The binder covers a mostly helical surface of a carboxymuconolactone decarboxylase family protein from Rhodoferax sediminis. Valine and leucine side chains form a nonpolar patch there, bordered by charged residues and the end of the target's chain.

Target sequence: MSSARTHRRAACLRGTPAQLLHGVPIDRHSKLRSNQMTLTSTSDSARVYKNVPQLARIREQVLLGDVWKQPELAYRDRILVTLGVLAAGGKLDEMKVWMRRGVENGITLDELRGLVVQVTFYAGWPAGLAAGKAALELFEVEAK

Starting 64-residue minibinder: SPRELFLASKAEYRAAKRRAAAGEGDPDEDREDVEDAKEVYEHYLNQHLIYLIRQDPGGQDDAA

Predicted starting complex, target first:
């Protein structure tokens, strides 16, 4: 028996979905990059939710609390569908968020490459490049 | 660390590929070794990615 085959236990360790996620750590220290962030938009969603609390409530209760938990598509498959839609719309920052969540939920870099190729032919070449650009931070870890 | 495990598994995967390309061993064993090393590499790459993602708090809760 090959010693490499005894690593299968490491591949099978899946946590429960209970790590979803409004309990994610609140690190006040990381906002140090200043009010200029409001001009670059990476935290703008939180400010929108603060100013449109009905949208925040619907997102938490319906989108995250219901739609994302429905059993007809596995969570990772829902991420891939969502990424395709975001790519077609050129939503770079949103794609980065969901690609990171995808990796945390078992989507591989090769699968993201497949997504880029698929989107290129069904949503257009610029949409495919946008998805590829959103994935660069992940792809380039592999090269290091 | 996740980085060290990733780099070690990457080196082993590359070594297995080099042995298979050299063709000096049993081709079936070499092919299986490459596949096994690839699985280990992909596992530790994923763990390293997750570690890096969790170090970067800027990516959370923007979706919808």
């Amino acid at each position: 028996m090959s010693s490499a085959r005894t690593h299968r236990r490491a591949a099978c360790l899946r946590g429960t979905p209970a790590q979803l996620l409004h309990g994610v750590p609140i690190d006040r220290h990381s906002k140090l990059r200043s009010n200029q962030m409001t001009l670059t938009s990476t935290s703008d969603s939180a400010r929108v939710y603060k100013n449109v609390p009905q949208l925040a409530r619907i997102r938490e209760q319906v989108l995250l609390g219901d739609v994302w938990k429905q059993p007809e598509l596995a969570y990772r498959d829902r991420i891939l569908v969502t990424l395709g839609v975001l790519a077609a719309g050129g939503k770079l920052d949103e794609m980065k968020v969901w690609m990171r969540r995808g990796v945390e939920n078992g989507i591989t870099l090769d699968e993201l490459r497949g997504l880029v190729v698929q989107v290129t032919f069904y949503a257009g070449w610029p949409a495919g490049l946008a998805a590829g650009k959103a994935a660069l931070e992940l792809f380039e870890v592999e090269a290091k | 660390s996740p980085r060290e495990l990733f780099l070690a598994s990457k080196a082993e995967y590359r070594a297995a590929k080099r042995r298979a390309a050299a063709g000096e061993g049993d081709p079936d064993e070499d092919r299986e070794d490459v596949e096994d090393a690839k699985e280990v590499y992909e596992h530790y790459l994923n763990q390293h990615l997750i570690y890096l993602i969790r170090q970067d708090p800027g990516g959370q809760d923007d979706a919808a």

At the outset, the binder's second helix lays L49, L52 and I53 on the patch, made of target V103, L109, L138 and V141, while its first helix reaches target E142. All structures and outcomes here are computed, with predicted complexes judged at their interface, and none is measured. Each round mutates the parent sequence, meaning the best design up to that point.

## Round 1: position 54

As long as R to Q at position 54 is included, the binder is predicted to track the parent sequence closely. Binder R54, on the second helix, forms a salt bridge with target E104, which neutral glutamine cannot reproduce. The variant cannot be placed reliably on the target, so the tie is weak evidence that the bridge is dispensable. R54 stays.

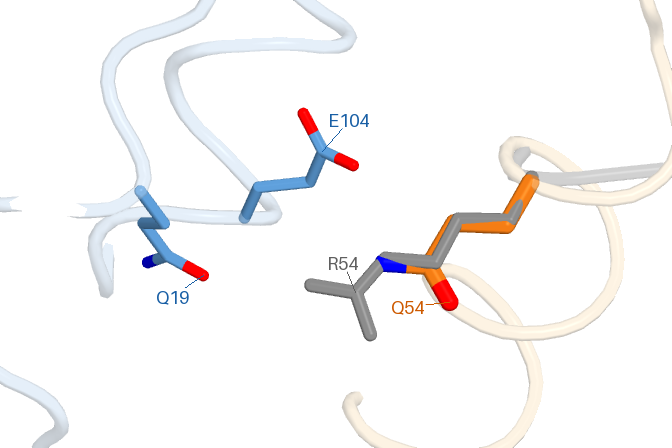
R to Q at position 54, overlaid on the earlier pose, with the old side chain gray, the new one orange and target Q19 and E104 blue. Here and below, any dashes link polar atoms that lie close in one sampled model; some don't hold up in repeat predictions, and the text doesn't count them.

## Round 2: position 46

If I had to sum up the prediction for N to Q at position 46 in a word, it'd be better. The asparagine, on the second helix, only grazes target V103 and I107, whereas glutamine hydrogen-bonds to their backbone. Both side chains end in an amide, so the extra methylene probably supplies the missing reach. The binder also resettles, bringing its L45 against target L109. Q46 joins the parent sequence.

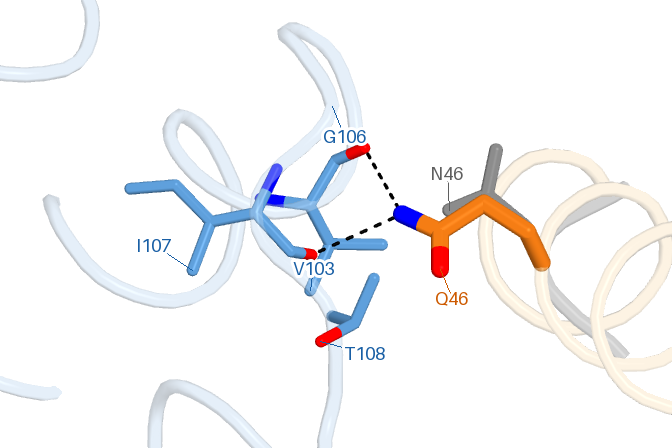
N to Q at position 46, with target V103, G106, I107 and T108.

## Round 3: positions 10 and 58

Engineered into the parent sequence, K to R at position 10 and G to R at position 58 tighten predicted binding. On the first helix, K10 hydrogen-bonds to the backbone of target E142, A143 and K144, and R10 keeps the links to E142 and K144. In the binder's tail, G58 has no lasting partner, but R58 forms a salt bridge with target E137, despite lying near the positive target R100.

Binder L45 leaves target L109 as the complex adjusts. The new bridge is a plausible source of the gain, but neither mutation is tested alone. Both are carried forward.

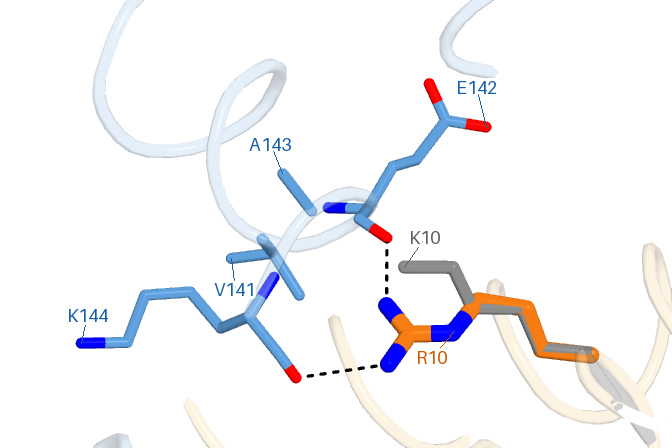
K to R at position 10, the old binder overlaid on the new pose, with target V141 through K144.

## Round 4: positions 6, 10 and 41

Once F to W at position 6, R to Q at position 10 and Y to W at position 41 are adopted, the modelled binder holds the target far more loosely. All three original residues meet target E142. W6 still leans on it, but Q10 gives up the arginine's backbone bonds, and W41, lacking tyrosine's hydroxyl, replaces a hydrogen bond with a faint touch. Binder L49 also slips off target L138. The lost polar contacts may explain the drop, though the blame cannot be divided. The parent sequence stands.

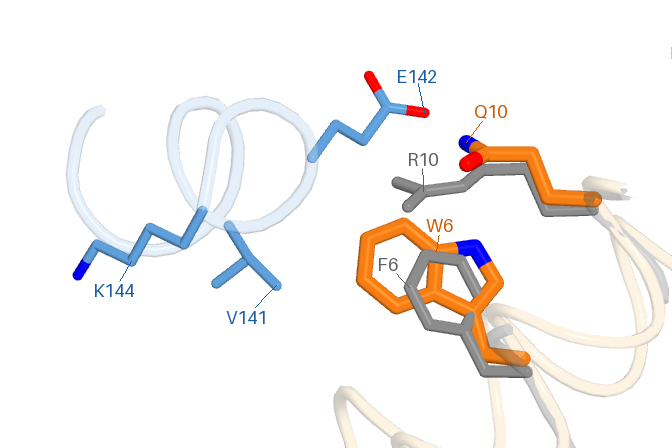
F to W at position 6 and R to Q at position 10, the old binder overlaid on the new pose, with target V141, E142 and K144.

## Round 5: position 64

The variant with A to V at position 64 is a keeper, predicted to bind the target better. As alanine, the binder's last residue rests against target W98 and hydrogen-bonds through its backbone to target Y49. As valine, it lies against target E94 and V97, with its backbone bonded to target R59 and R101.

Binder A63 now takes up target Y49 and also meets target S45, while binder D62 loses its salt bridge to target R59. The larger, branched side chain seems to seat the whole tail more favorably. V64 is retained.

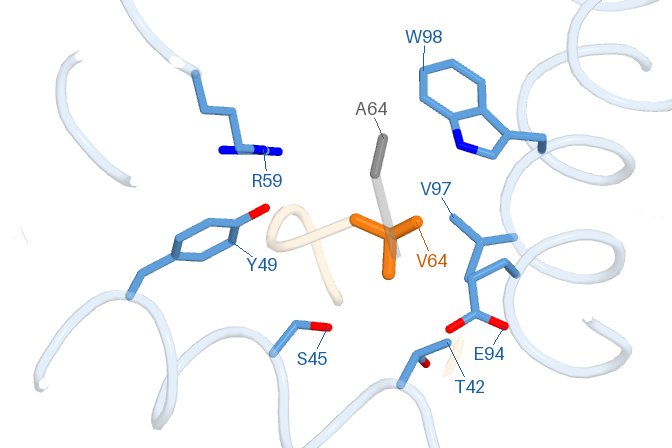
A to V at position 64, with target T42, S45, Y49, R59, E94, V97 and W98.

## Round 6: positions 6, 41 and 61

When F to Y at position 6, Y to F at position 41 and D to G at position 61 are applied, predicted binding weakens sharply. Y6 gains a hydrogen bond to the backbone of target E142, while F41 loses its bond to that residue and merely rests against it. Position 61 touches the target only lightly either way, but the tail loosens: binder A63 stops nestling against target S45 and Y49, and binder V64 loses its bond to target R59. Both the missing hydroxyl and glycine's flexibility could contribute. None of these mutations is kept.

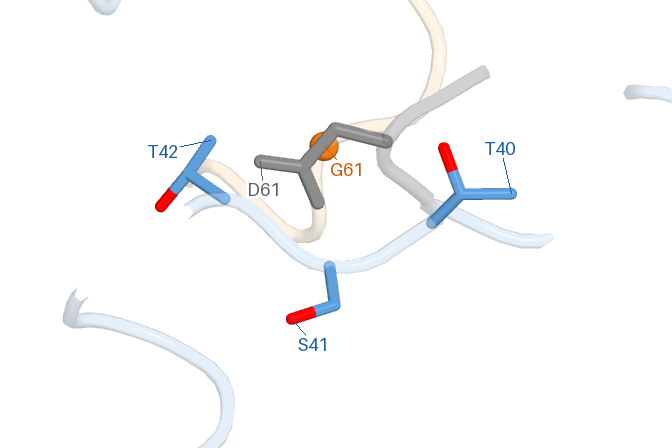
D to G at position 61, the old binder overlaid on the new pose, with target T40, S41 and T42.

## Round 7: position 53

With I to M at position 53 included, the binder is expected to underperform the parent sequence. Isoleucine sits among target R100, V103, E104 and L138. Methionine keeps the others but misses L138, and neighboring binder R54 loses its salt bridge. Since both side chains are nonpolar, shape is the likely issue, with a compact branch fitting better than a flexible chain. I53 stays.

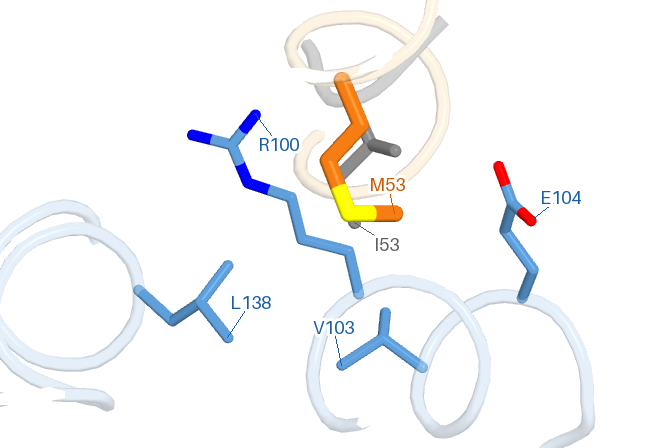
I to M at position 53, with target R100, V103, E104 and L138.

## Round 8: positions 10 and 49

Summed up briefly, the forecast for R to W at position 10 with L to Y at position 49 is much worse. No trustworthy arrangement of the complex emerges, so the new contacts are unknown. Tryptophan lacks arginine's charged, hydrogen-bonding tip, and tyrosine may be too bulky and polar for leucine's place among target V103, L109, L138 and V141. Either could be responsible, and both are dropped.

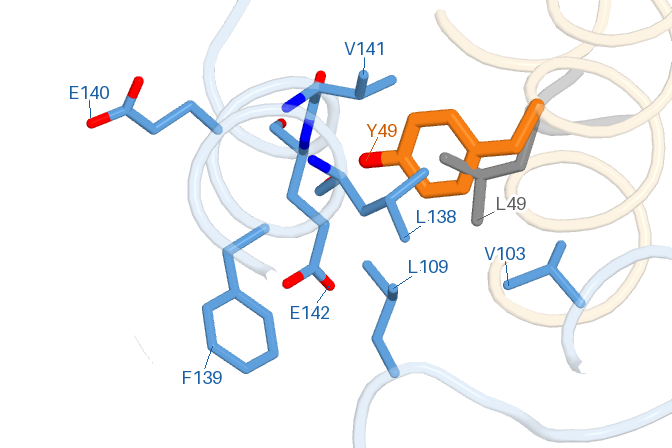
L to Y at position 49, overlaid on the earlier pose, with target V103, L109 and L138 through E142.

## Round 9: position 32

Engineered into the parent sequence, E to M at position 32 roughly preserves predicted binding. Neither side chain, early in the second helix, engages the target consistently, which probably explains why removing a charge matters so little. E32 remains.

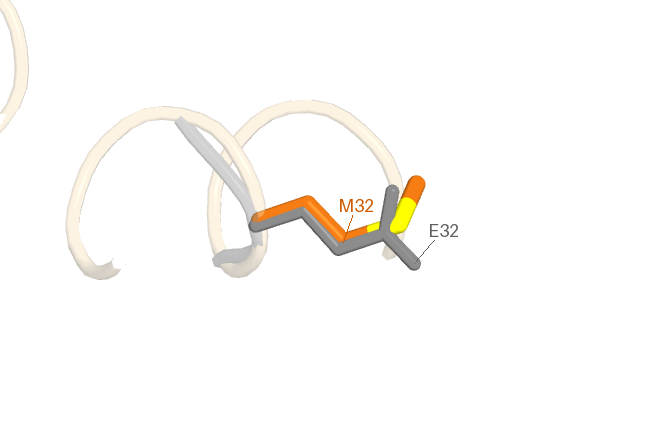
E to M at position 32, the old binder overlaid on the new pose, with no target residue near enough to draw.

## Round 10: position 52

Once L to A at position 52 is adopted, the binder is predicted to bind more loosely. Leucine covers target V141, which alanine's methyl group does not reach. Binder H48 moves onto V141, but binder I53 loses target E104 and binder V64 loses its bond to target R101. Leucine's bulk appears to help hold the helix in place, so L52 is retained.

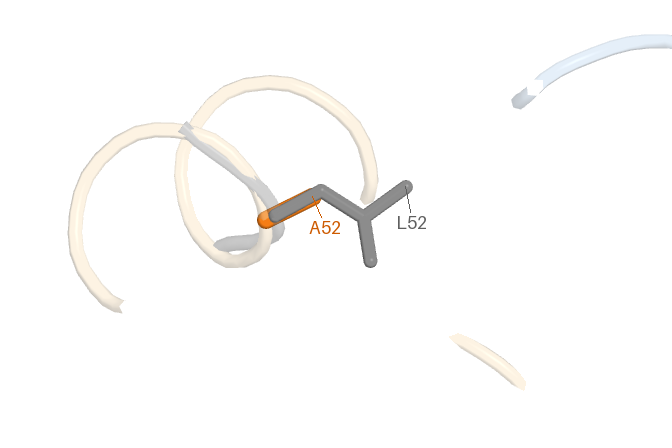
L to A at position 52, the old binder overlaid on the new pose, with no target residue close enough to show.

## Round 11: position 42

The variant with E to N at position 42 brings no real gain or loss in computed binding. Binder E42 lies near target D110, another negative charge, and asparagine removes that pairing without finding a partner of its own. The repulsion may be mild, perhaps because water screens it. The parent sequence keeps E42.

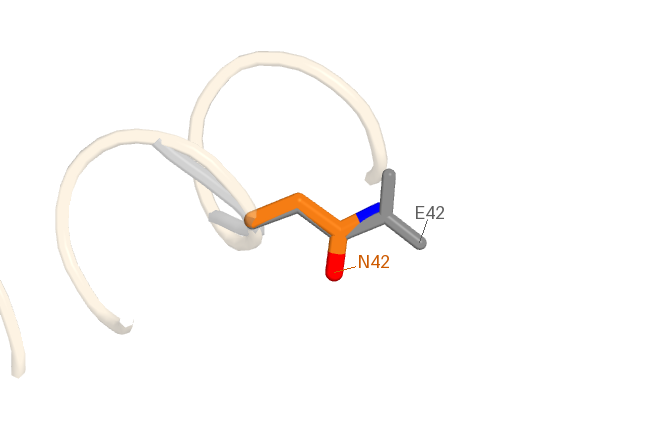
E to N at position 42, the old binder overlaid on the new pose, with no target residue within drawing range.

## Round 12: position 10

When R to P at position 10 is applied, the modelled hold on the target weakens greatly. Proline makes none of arginine's bonds to the backbone of target E142 and K144. It also lacks the backbone NH that a helix needs, so the drop may reflect a distorted first helix as well as lost contacts. R10 stays.

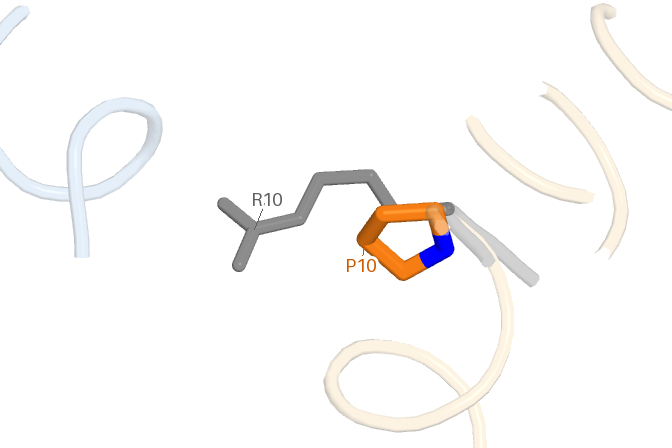
R to P at position 10, the old binder overlaid on the new pose, with no target residue near enough to appear.

## Round 13: positions 6 and 63

As long as F to Y at position 6 and A to S at position 63 are included, the binder is predicted to trail the parent sequence. Y6 only brushes target V141 and E142, without the hydrogen bond seen in round 6. S63 keeps alanine's backbone bond to target Y49, but loses the one to target R59 and the close fit against target S45, A46 and Y49. Both sites trade nonpolar contact for an apparently unused hydroxyl, and neither mutation is kept.

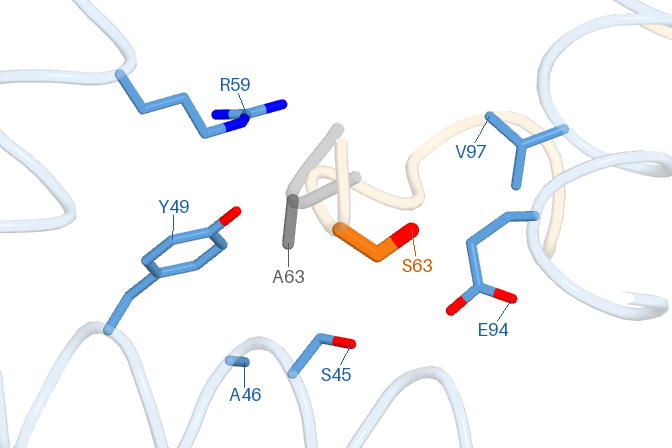
A to S at position 63, with target S45, A46, Y49, R59, E94 and V97.

## Round 14: position 6

In a word, the prediction for F to E at position 6 is worse. Phenylalanine lies against target E142, whereas glutamate just skims V141 and E142. Losing the ring's broad surface and placing an acid near another acid are both plausible costs. Binder V64 also parts from target V97 as the complex shifts. F6 remains.

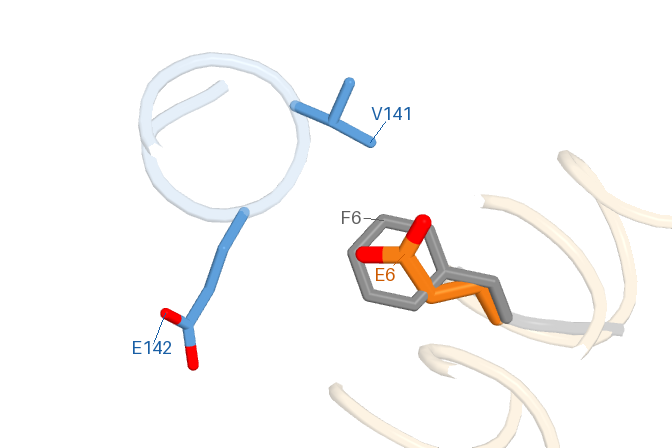
F to E at position 6, the old binder overlaid on the new pose, with target V141 and E142.

## Round 15: position 54

Engineered into the parent sequence, R to N at position 54 loosens predicted binding. The salt bridge gives way to glancing contact with target V24 and E104, and binder A63 and V64 lose some of their packing. Glutamine also removes the charge yet ties in round 1, although from an earlier parent sequence and with uncertain placement. Asparagine's shorter reach or the disturbed tail may therefore matter alongside charge. R54 stays.

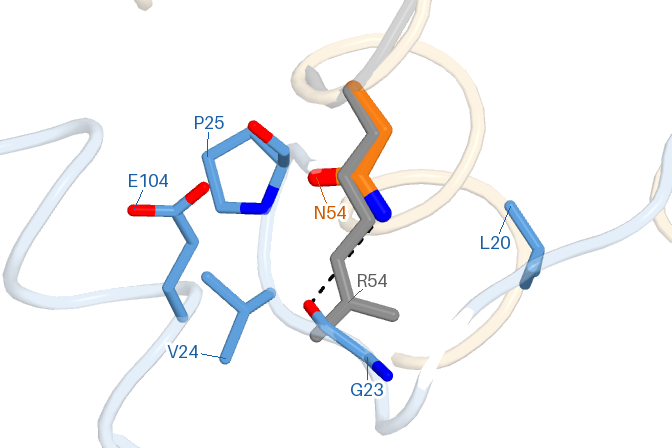
R to N at position 54, the old binder overlaid on the new pose, with target L20, G23, V24, P25 and E104.

## Round 16: positions 6 and 10

Once F to W at position 6 and R to H at position 10 are adopted, the binder is expected to hold on more loosely. W6 spreads over target V141 as well as E142, but H10 makes none of arginine's backbone bonds. Binder L49 loses target L138, as in round 4, which also has W6. Histidine may be too short, or tryptophan may nudge the binder aside. Both are discarded.

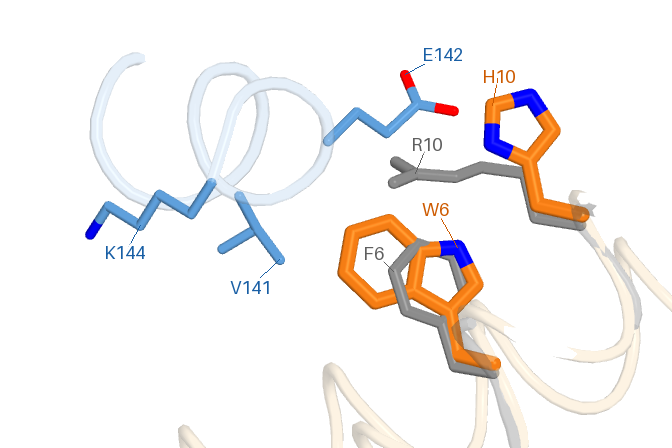
F to W at position 6 and R to H at position 10, the old binder overlaid on the new pose, with target V141, E142 and K144.

## Round 17: position 58

The variant with R to F at position 58 is one to drop, with weaker predicted binding. Phenylalanine escapes the like charge of target R100 but forfeits the salt bridge to target E137, and only grazes target T38. Binder V64 also loses target V97. This single mutation suggests that the bridge outweighs the nearby repulsion, and R58 remains.

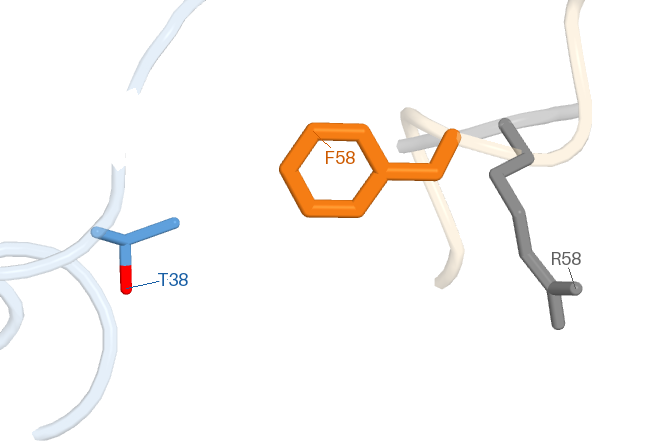
R to F at position 58, the old binder overlaid on the new pose, with target T38.

## Round 18: positions 59, 60 and 63

When G to P at position 59, Q to G at position 60 and A to T at position 63 are applied, predicted binding strengthens. Positions 59 and 60, previously unengaged, now lightly touch target T42, and G60 also brushes target S43. T63 gives up target S45 but keeps alanine's other contacts and adds a hydrogen bond to the backbone of target T42.

The backbones of binder I53 and D56 now bond to target R100, binder R58 rests against it, and D56 moves clear of the like-charged target E137. Proline and glycine may favor a useful bend, while threonine, unlike serine, offers a methyl group beside its hydroxyl. The credit is shared, and all three are carried forward.

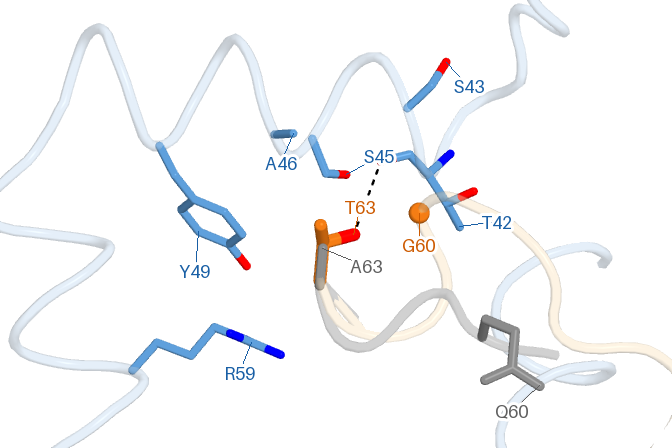
A to T at position 63 and Q to G at position 60, with target T42, S43, S45, A46, Y49 and R59.

## Round 19: positions 49, 58 and 62

With L to V at position 49, R to W at position 58 and D to L at position 62 included, the binder is predicted to fall far behind the parent sequence. The shorter V49 keeps target V103 and V141 but misses L109 and L138. W58 lies against target K96 and R100, without the bridge to E137, and L62 loses the aspartate's backbone bond to target R59.

Binder D56 loses its salt bridge and binder D61 its contacts with target V97 and R101. New contacts from binder L45, G60 and T63 apparently do not compensate. No single mutation can be blamed, and none is kept.

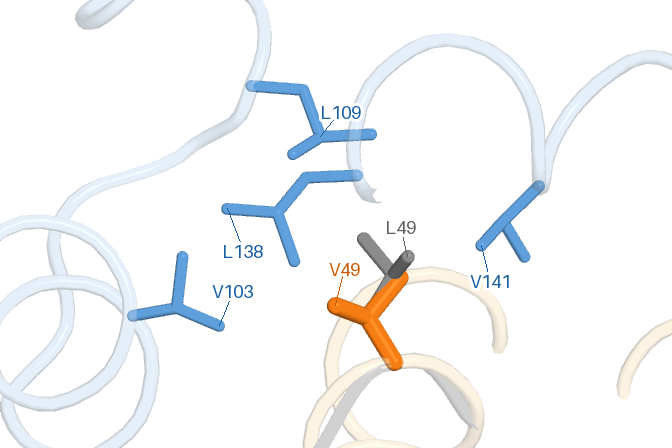
L to V at position 49, with target V103, L109, L138 and V141.

## The resulting design

The best design overall comes from round 18: SPRELFLASRAEYRAAKRRAAAGEGDPDEDREDVEDAKEVYEHYLQQHLIYLIRQDPRPGDDTV

It differs from the start by R10, Q46, R58, P59, G60, T63 and V64. Its interface is modelled with confidence, and it is predicted to bind far better than the starting design.

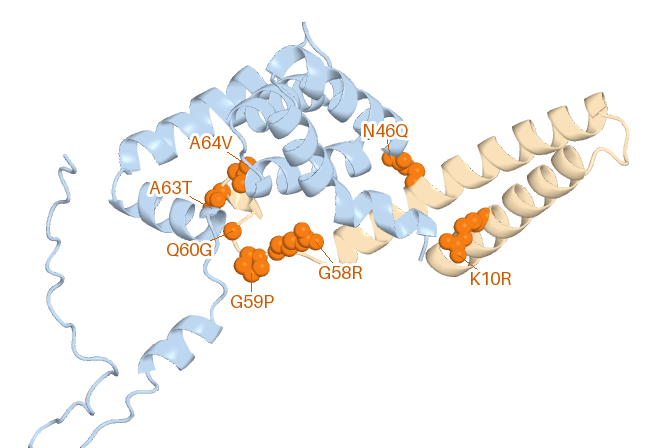
The whole final complex, with the target pale blue, the binder pale orange and side chains that differ from the start as orange spheres.

## What the target asks of a binder

The predictions favor a nonpolar center, with binder L49, L52 and I53 covering target V103, L109, L138 and V141. Around it they favor polar side chains with enough reach: binder Q46 to the backbone of target V103 and I107, binder R10 to the backbone at the target's end, and binder R54, D56 and R58 to target E104, R100 and E137, respectively. Binder F6 and Y41 flank target E142, though tyrosine's role is never tested alone.

In the tail, the models favor valine at position 64 and the combination of P59, G60 and T63, with the binder's backbone bonding to target Y49, R59 and R101. The mutations tried at positions 32 and 42 make little difference. The predictions argue against shrinking or reshaping the central side chains, putting proline at position 10 or an acid at position 6, and exchanging R54 for asparagine or R58 for an aromatic ring.